The target is an NTF2-related export protein from Mucoromycota, possibly a single domain of it: MDPVGIAEKSTEQFVQFFYGSYDKQRNALGNLYRDSSAILWNGNAFSGAQQYSEFLGRLPVSHHEIDVYDCHPITAMTNTQGATGILINVTGTVKYGDHPNKRTFSQTFILAPDEIQAGNYYVQSDNFRFV

The starting design is a 94-residue helical minibinder: HRSASEEVRDRLRYLLEQAVYLYFDGGGSRSEVVSAFRELVDFIRENGDPDRFGDAFVAYAELEASADSDDAEDFKADVVYFVKVIEEIWEAAR

Predicted structure:
Amino acid sequence: MDPVGIAEKSTEQFVQFFYGSYDKQRNALGNLYRDSSAILWNGNAFSGAQQYSEFLGRLPVSHHEIDVYDCHPITAMTNTQGATGILINVTGTVKYGDHPNKRTFSQTFILAPDEIQAGNYYVQSDNFRFV
Amino acid sequence: HRSASEEVRDRLRYLLEQAVYLYFDGGGSRSEVVSAFRELVDFIRENGDPDRFGDAFVAYAELEASADSDDAEDFKADVVYFVKVIEEIWEAAR
Repeated sequence: MDPVGIAEKSTEQFVQFFYGSYDKQRNALGNLYRDSSAILWNGNAFSGAQQYSEFLGRLPVSHHEIDVYDCHPITAMTNTQGATGILINVTGTVKYGDHPNKRTFSQTFILAPDEIQAGNYYVQSDNFRFV
Repeated sequence: HRSASEEVRDRLRYLLEQAVYLYFDGGGSRSEVVSAFRELVDFIRENGDPDRFGDAFVAYAELEASADSDDAEDFKADVVYFVKVIEEIWEAAR
């Protein structure tokens, strides 16, 4: 089993789901987080799925365009089934509401493998910032 | 004897006028201007319609980000947009 290949495939699926759902069905994102998840959104801290999901639900409609993403397995975050964590870096643009200009963003995720459902990941850390 | 809505609306107008003055006439640094607009957002969070907070918060986050830009037109554009968002919130509170 190739940890780099698994991370790349998992990242592609995650990125497509995350930003697609953010723009089209934002309430689905809460399922990606846990109570232990640590989240920063433009320097504002949120703890856990409920608090962050409620915050996101109050933001205006959005349109994300992904320019590039990279990932790397985090072997120090290996669960009891041998799955590793994944560090993901994303750069792209987002437009909220009727703002005249798109905004470049940088977002970093740490995905942790689920201890219960093999092959499943959750967002352990999420740092989103306009740049 | 004023309603809570009228007090919120008057305070919002006051905070907006303070921030606009600071940026356009008062010679405020970008950091000072950002702080003045953050006070508006915090006021809306604590006292305003929750459904309108998101628009103000995103507009502020854009403005905060462009305060670090080397291009002064980026910051100005975000200031203008933020003021527009706040004015819309103020009109709706009528």

Every structure and binding effect described here is predicted by computation, not measured.

The binder meets the target with its third and fourth helices. On helix 3, Phe57, Val58, Ala61 and Ala65 cover a largely nonpolar target patch that includes Trp41, Phe55, Leu59, Pro60, Tyr96 and Phe130. The binder's Glu62 and Asp78 form salt bridges with the target's Arg103. From helix 4, Tyr81 lies along the target loop running from Asp98 to Pro100, and Lys84 pairs with Asp98 in that loop. This design is the first reference, and each new design is made from the current reference and compared with it.

What does Val58→Met + Tyr81→Asn do? Predicted affinity stays about level. The binder's Met58 touches the same target residues as valine did, while the shorter Asn81 gives up the tyrosine's packing and hydrogen bonds. New polar contacts, including a salt bridge from the binder's Glu64 to the target's Arg129, may compensate.

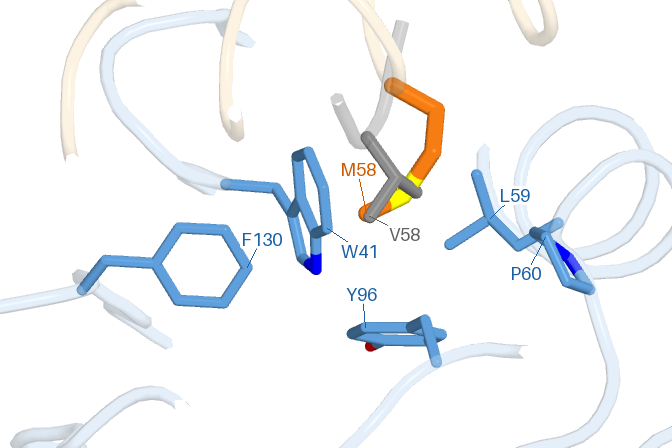
Val58→Met near the target's Trp41, Leu59, Pro60 and Tyr96, with the old side chain gray, the new one orange and target residues blue. These views use one predicted model apiece and draw its polar contacts as dashes; some don't hold up in repeat predictions, and the text doesn't count them.

How does Val58→Ala + Ser66→Asp + Asp78→His fare? It is strongly disfavored by the calculation, which finds no reliable placement for the binder. Alanine offers less surface to the target's nonpolar patch, and histidine lacks the negative charge that paired with the target's Arg103. Either could matter, but neither can be separated from the mutation at 66.

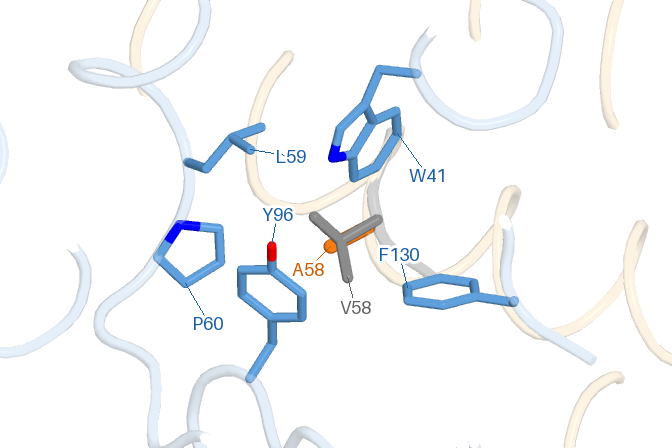
Val58→Ala laid onto the reference pose, near the target's Trp41, Leu59, Pro60 and Tyr96.

What about Ser66→Lys alone? Predicted affinity decreases. The serine only grazed the target's Arg103, and the lysine finds no lasting partner. The binder's Asp78 loses its salt bridge to that arginine, and Tyr81 and Lys84 lose their bonds to the target's Asp98. An added positive charge near Arg103 may unsettle this polar network.

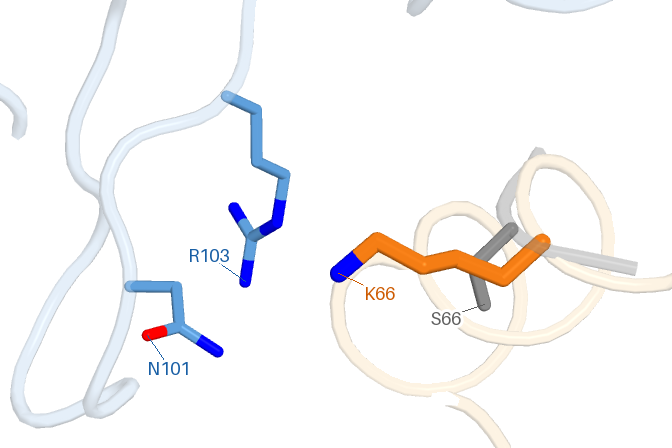
Ser66→Lys beside the target's Asn101 and Arg103.

What follows from Asp25→Arg? The prediction is essentially unchanged. On the binder's helix 1, neither side chain engages the target, which probably explains why the charge can be reversed so freely.

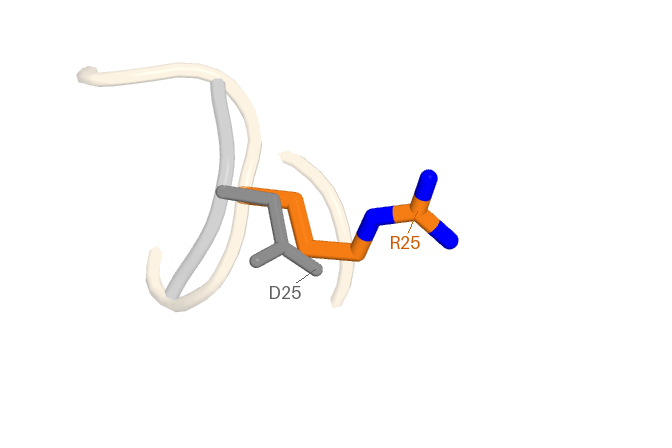
Asp25→Arg, with no target residue near enough to draw.

And Glu62→Lys? This is a far poorer predicted binder, with no dependable pose. The glutamate lay against the target's His99 and Phe130 and formed a salt bridge with Arg103. Lysine would bring a positive charge to that arginine, plausibly turning attraction into repulsion.

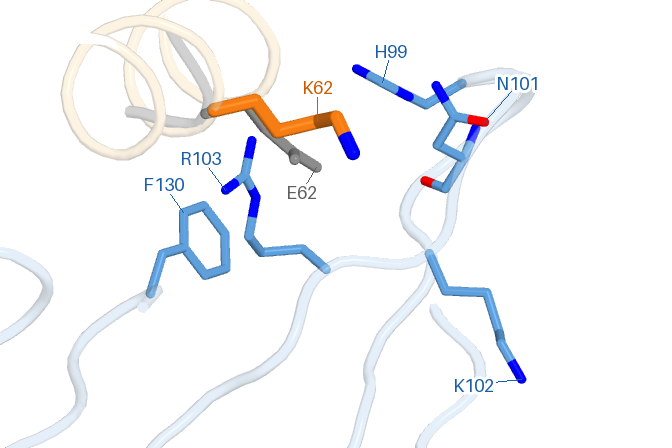
Glu62→Lys laid onto the reference pose, near the target's His99, Arg103 and Phe130.

Where does Tyr81→Lys land? It scores below the reference in the prediction. The tyrosine spread across the target's Asp98, His99 and Pro100 and hydrogen-bonded to the first two, whereas lysine touches only His99. It forms no salt bridge with Asp98, and the one from the binder's Lys84 disappears. A flexible chain seems a poor substitute for the ring.

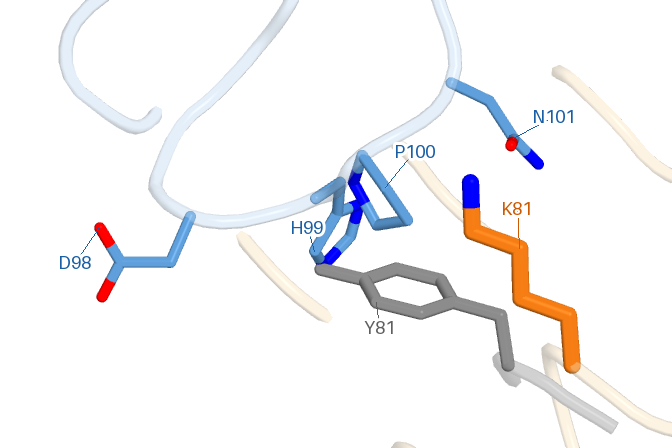
Tyr81→Lys at the target's Asp98, His99 and Pro100.

What comes of Ala61→Gly + Glu64→Arg + Ala65→Ile? Predicted affinity falls steeply, and the binder's position becomes uncertain. Both alanines sat against the target's Phe130, with Ala61 also meeting Trp41 and Asn42. Glycine removes packing and can weaken a helix, isoleucine may crowd Phe130, and arginine adds positive charge near the target's Arg129. The individual effects remain unknown.

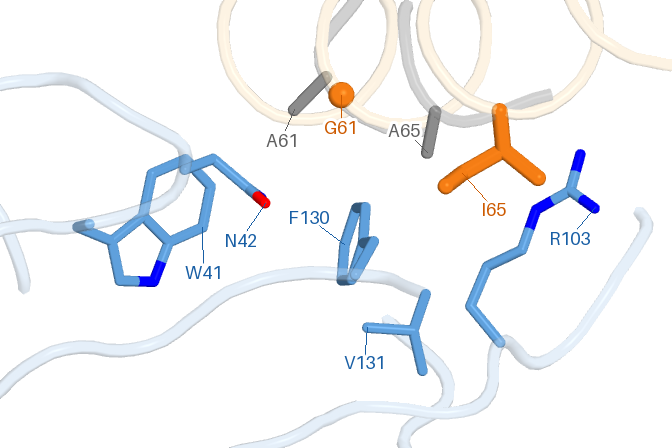
Ala65→Ile and Ala61→Gly near the target's Trp41, Asn42 and Phe130.

How does the calculation treat Arg38→Lys + Phe57→Asn + Tyr81→Val? The design comes out behind. The binder's Phe57 rested against the target's Trp41, Asn44 and Phe55, which asparagine merely brushes. Val81 reaches only Pro100 in the target loop, and Lys38 loses a faint contact with the target's Asn44. Removing two aromatic rings probably costs packing, though neither loss is isolated here.

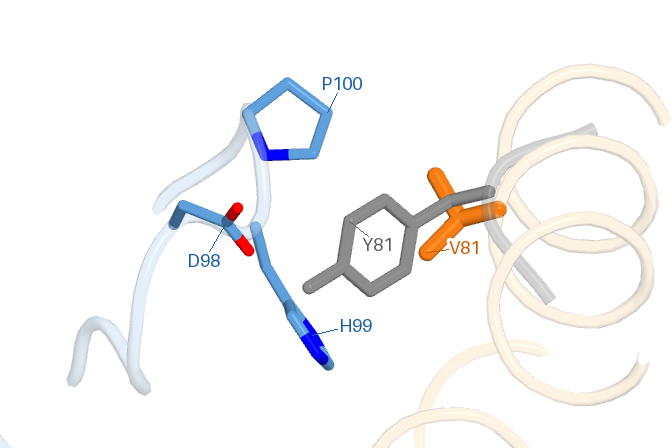
Tyr81→Val at the target's Asp98, His99 and Pro100.

What happens with Asp51→Gly + Asp68→Arg? Predicted affinity increases, and this design becomes the reference. Neither aspartate held the target, nor does the glycine. The binder's Arg68 now hydrogen-bonds to the backbone of the target's Phe130, and its Asp74 gains a salt bridge to the target's Arg103. These bonds may outweigh having Arg68 close to the target's like-charged Arg129, but the credit belongs to both mutations together.

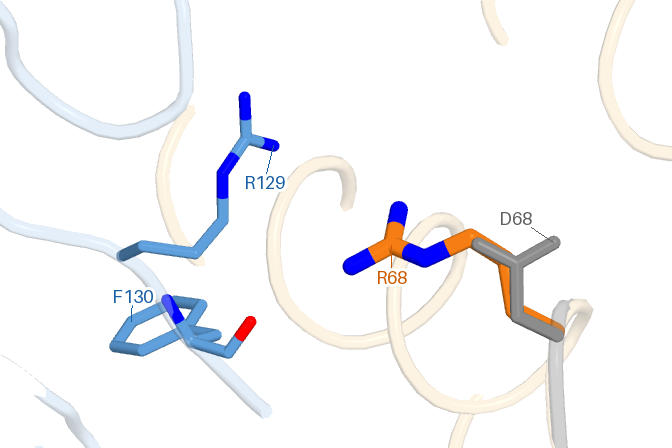
Asp68→Arg beside the target's Arg129 and Phe130.

How does Val58→Ile + Arg68→Trp + Tyr81→Phe compare? It is a poorer predicted binder. Ile58 keeps the valine's contacts and adds the target's His99, but Trp68 makes no lasting contact. Phe81 still lies along the target loop, without tyrosine's hydrogen bonds. The binder's Asp74 and Asp78 each lose a polar bond too, suggesting that nonpolar contact does not make up for these interactions.

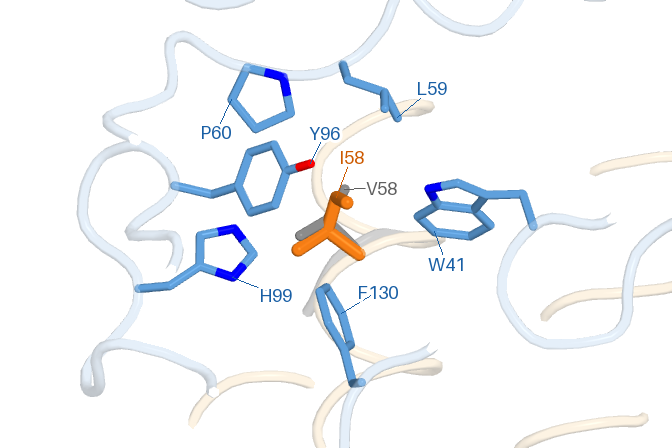
Val58→Ile among the target's Trp41, Leu59, Pro60, Tyr96 and His99.

What is the effect of Arg11→Glu + Asp49→Glu? The calculation rates it about even with the reference, which stays in place. These binder positions, in helix 1 and a loop, have no persistent contact with the target before or after.

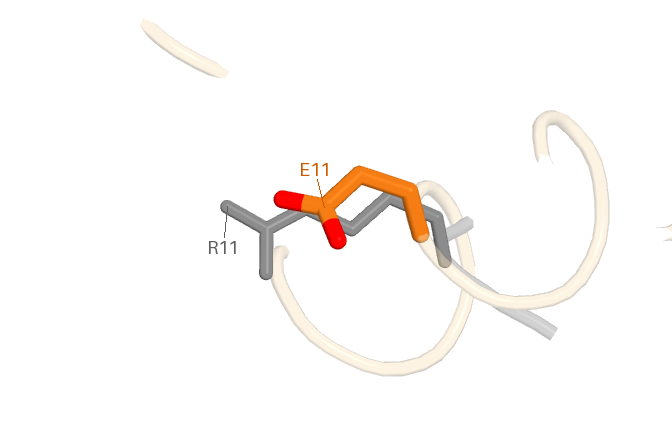
Arg11→Glu, with no target residue within drawing range.

What does Phe57→Leu + Ala61→Tyr + Glu62→Lys produce? The design falls far behind in the prediction, and the binder adopts another pose. Leu57 and Tyr61 now lie against the target's Phe55 and Arg58, having left Trp41, while Lys62 hydrogen-bonds to the target's Asn44 instead of pairing with Arg103. Tyrosine may be too large for the original fit, although Glu62→Lys was already very costly alone.

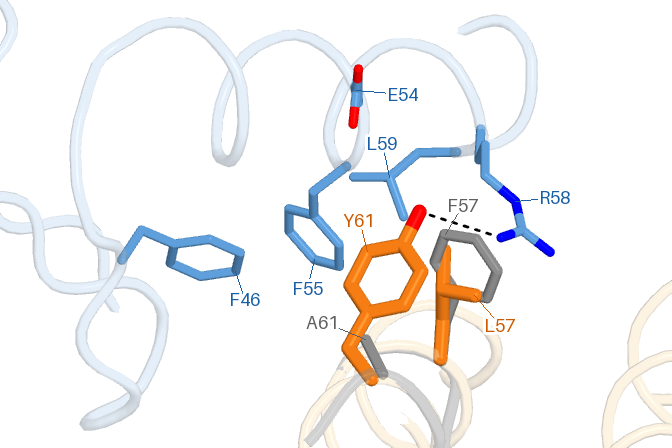
Ala61→Tyr and Phe57→Leu near the target's Phe55 and Arg58, with the old binder laid onto the new pose.

And Ala61→Thr by itself? It is favored by the calculation and takes over as the reference. Threonine keeps the contacts with the target's Trp41 and Phe130 and also reaches Asn42, so a small polar side chain may suit this spot between aromatic rings and an amide. The gain comes even though the binder's Glu62 loses its salt bridge to the target's Arg103.

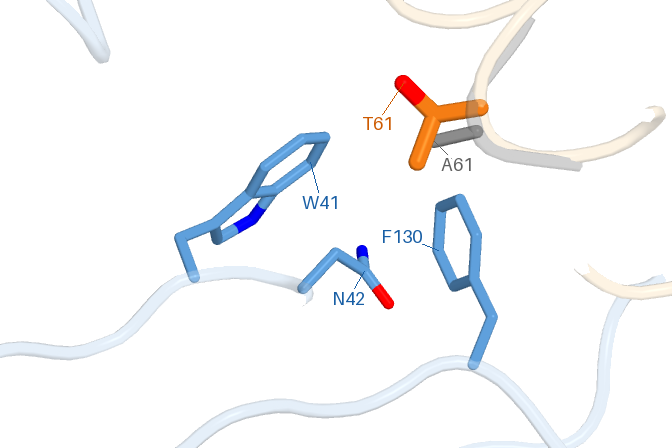
Ala61→Thr beside the target's Trp41, Asn42 and Phe130.

Where does Asp49→Glu + Arg52→Ala + Thr61→Ser stand? It comes out ahead in the prediction, so all three mutations are kept. Binder positions 49 and 52 stay clear of the target, and Ser61 holds the target's Trp41 and Phe130 while releasing Asn42. The binder's Pro50 now meets the target's Arg58, and its Phe57 gains contact with the target's Asn44. Helix 3 may be settling more closely, though no one mutation can be credited.

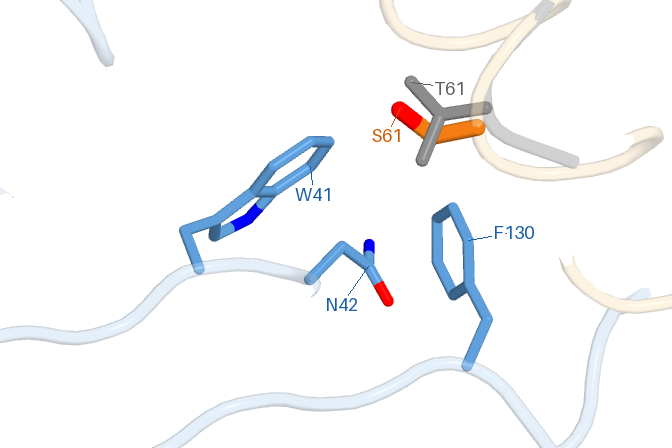
Thr61→Ser beside the target's Trp41, Asn42 and Phe130.

What results from Phe53→Glu + Asp78→Ser? Predicted affinity drops sharply. The binder's Glu53 makes a salt bridge with the target's Arg58, which phenylalanine had only skimmed. However, Ser78 trades the aspartate's salt bridge to the target's Arg103 for a hydrogen bond and loses its link to His99. The binder's Tyr81 also lets go of the His99 backbone. Weakening this network may be the cause, though losing the ring at 53 could contribute.

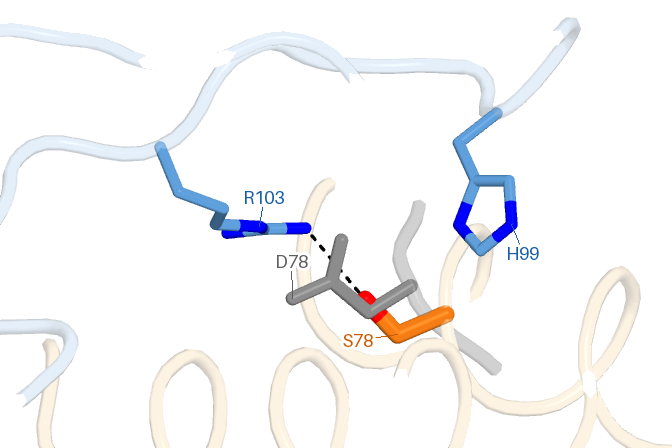
Asp78→Ser near the target's His99 and Arg103.

How does Gly51→Asp + Val58→Asp + Ser61→Ala turn out? It scores far below the reference, with no trustworthy predicted pose. Asp51 and Ala61 restore residues with which the starting binder docked, so suspicion falls on Asp58. It would put a charge where valine met the target's Trp41, Leu59, Pro60 and Tyr96, and burying a carboxylate among such groups is generally costly.

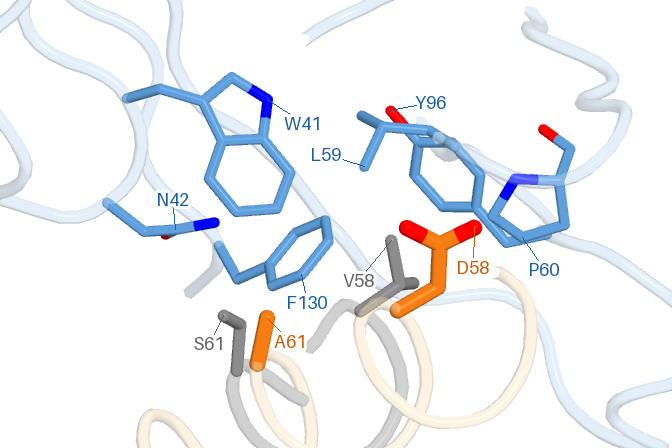
Val58→Asp and Ser61→Ala laid onto the reference pose, near the target's Trp41, Leu59, Pro60, Tyr96 and Phe130.

The best design overall carries Asp49→Glu + Asp51→Gly + Arg52→Ala + Ala61→Ser + Asp68→Arg. It is a far better predicted binder than the start, with a confidently modelled interface: HRSASEEVRDRLRYLLEQAVYLYFDGGGSRSEVVSAFRELVDFIRENGEPGAFGDAFVAYSELEASARSDDAEDFKADVVYFVKVIEEIWEAAR

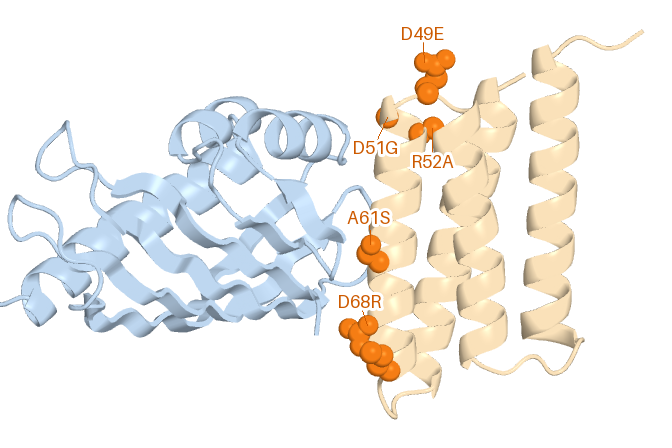
The final complex, with the target pale blue, the binder pale orange and side chains that differ from the start as orange spheres.

Against this target, the predictions favor a helix that covers the patch around the target's Trp41, Phe55 and Phe130. On the binder, that means phenylalanine at 57, a nonpolar side chain such as valine at 58, a small hydroxyl-bearing serine or threonine at 61, and alanine at 65.

Beside that patch, they favor acidic binder residues at 62, 74 and 78, facing the target's His99 and Arg103. The best design holds the target's Asp98 to Pro100 loop with Tyr81, which supplies both a ring and hydrogen bonds, and with Lys84, although one design lost both contacts without a net predicted cost. Arg68 with Gly51 is also favored, despite the target's nearby Arg129.

The clearest thing to avoid is lysine at binder position 62, followed by lysine at 66 or 81. Evidence from combined mutations also argues against replacing Phe57 or Asp78, shrinking or charging position 58, placing glycine or a large ring at 61, and adding bulk at 65. The charge reversals on helix 1, away from the interface, make little predicted difference.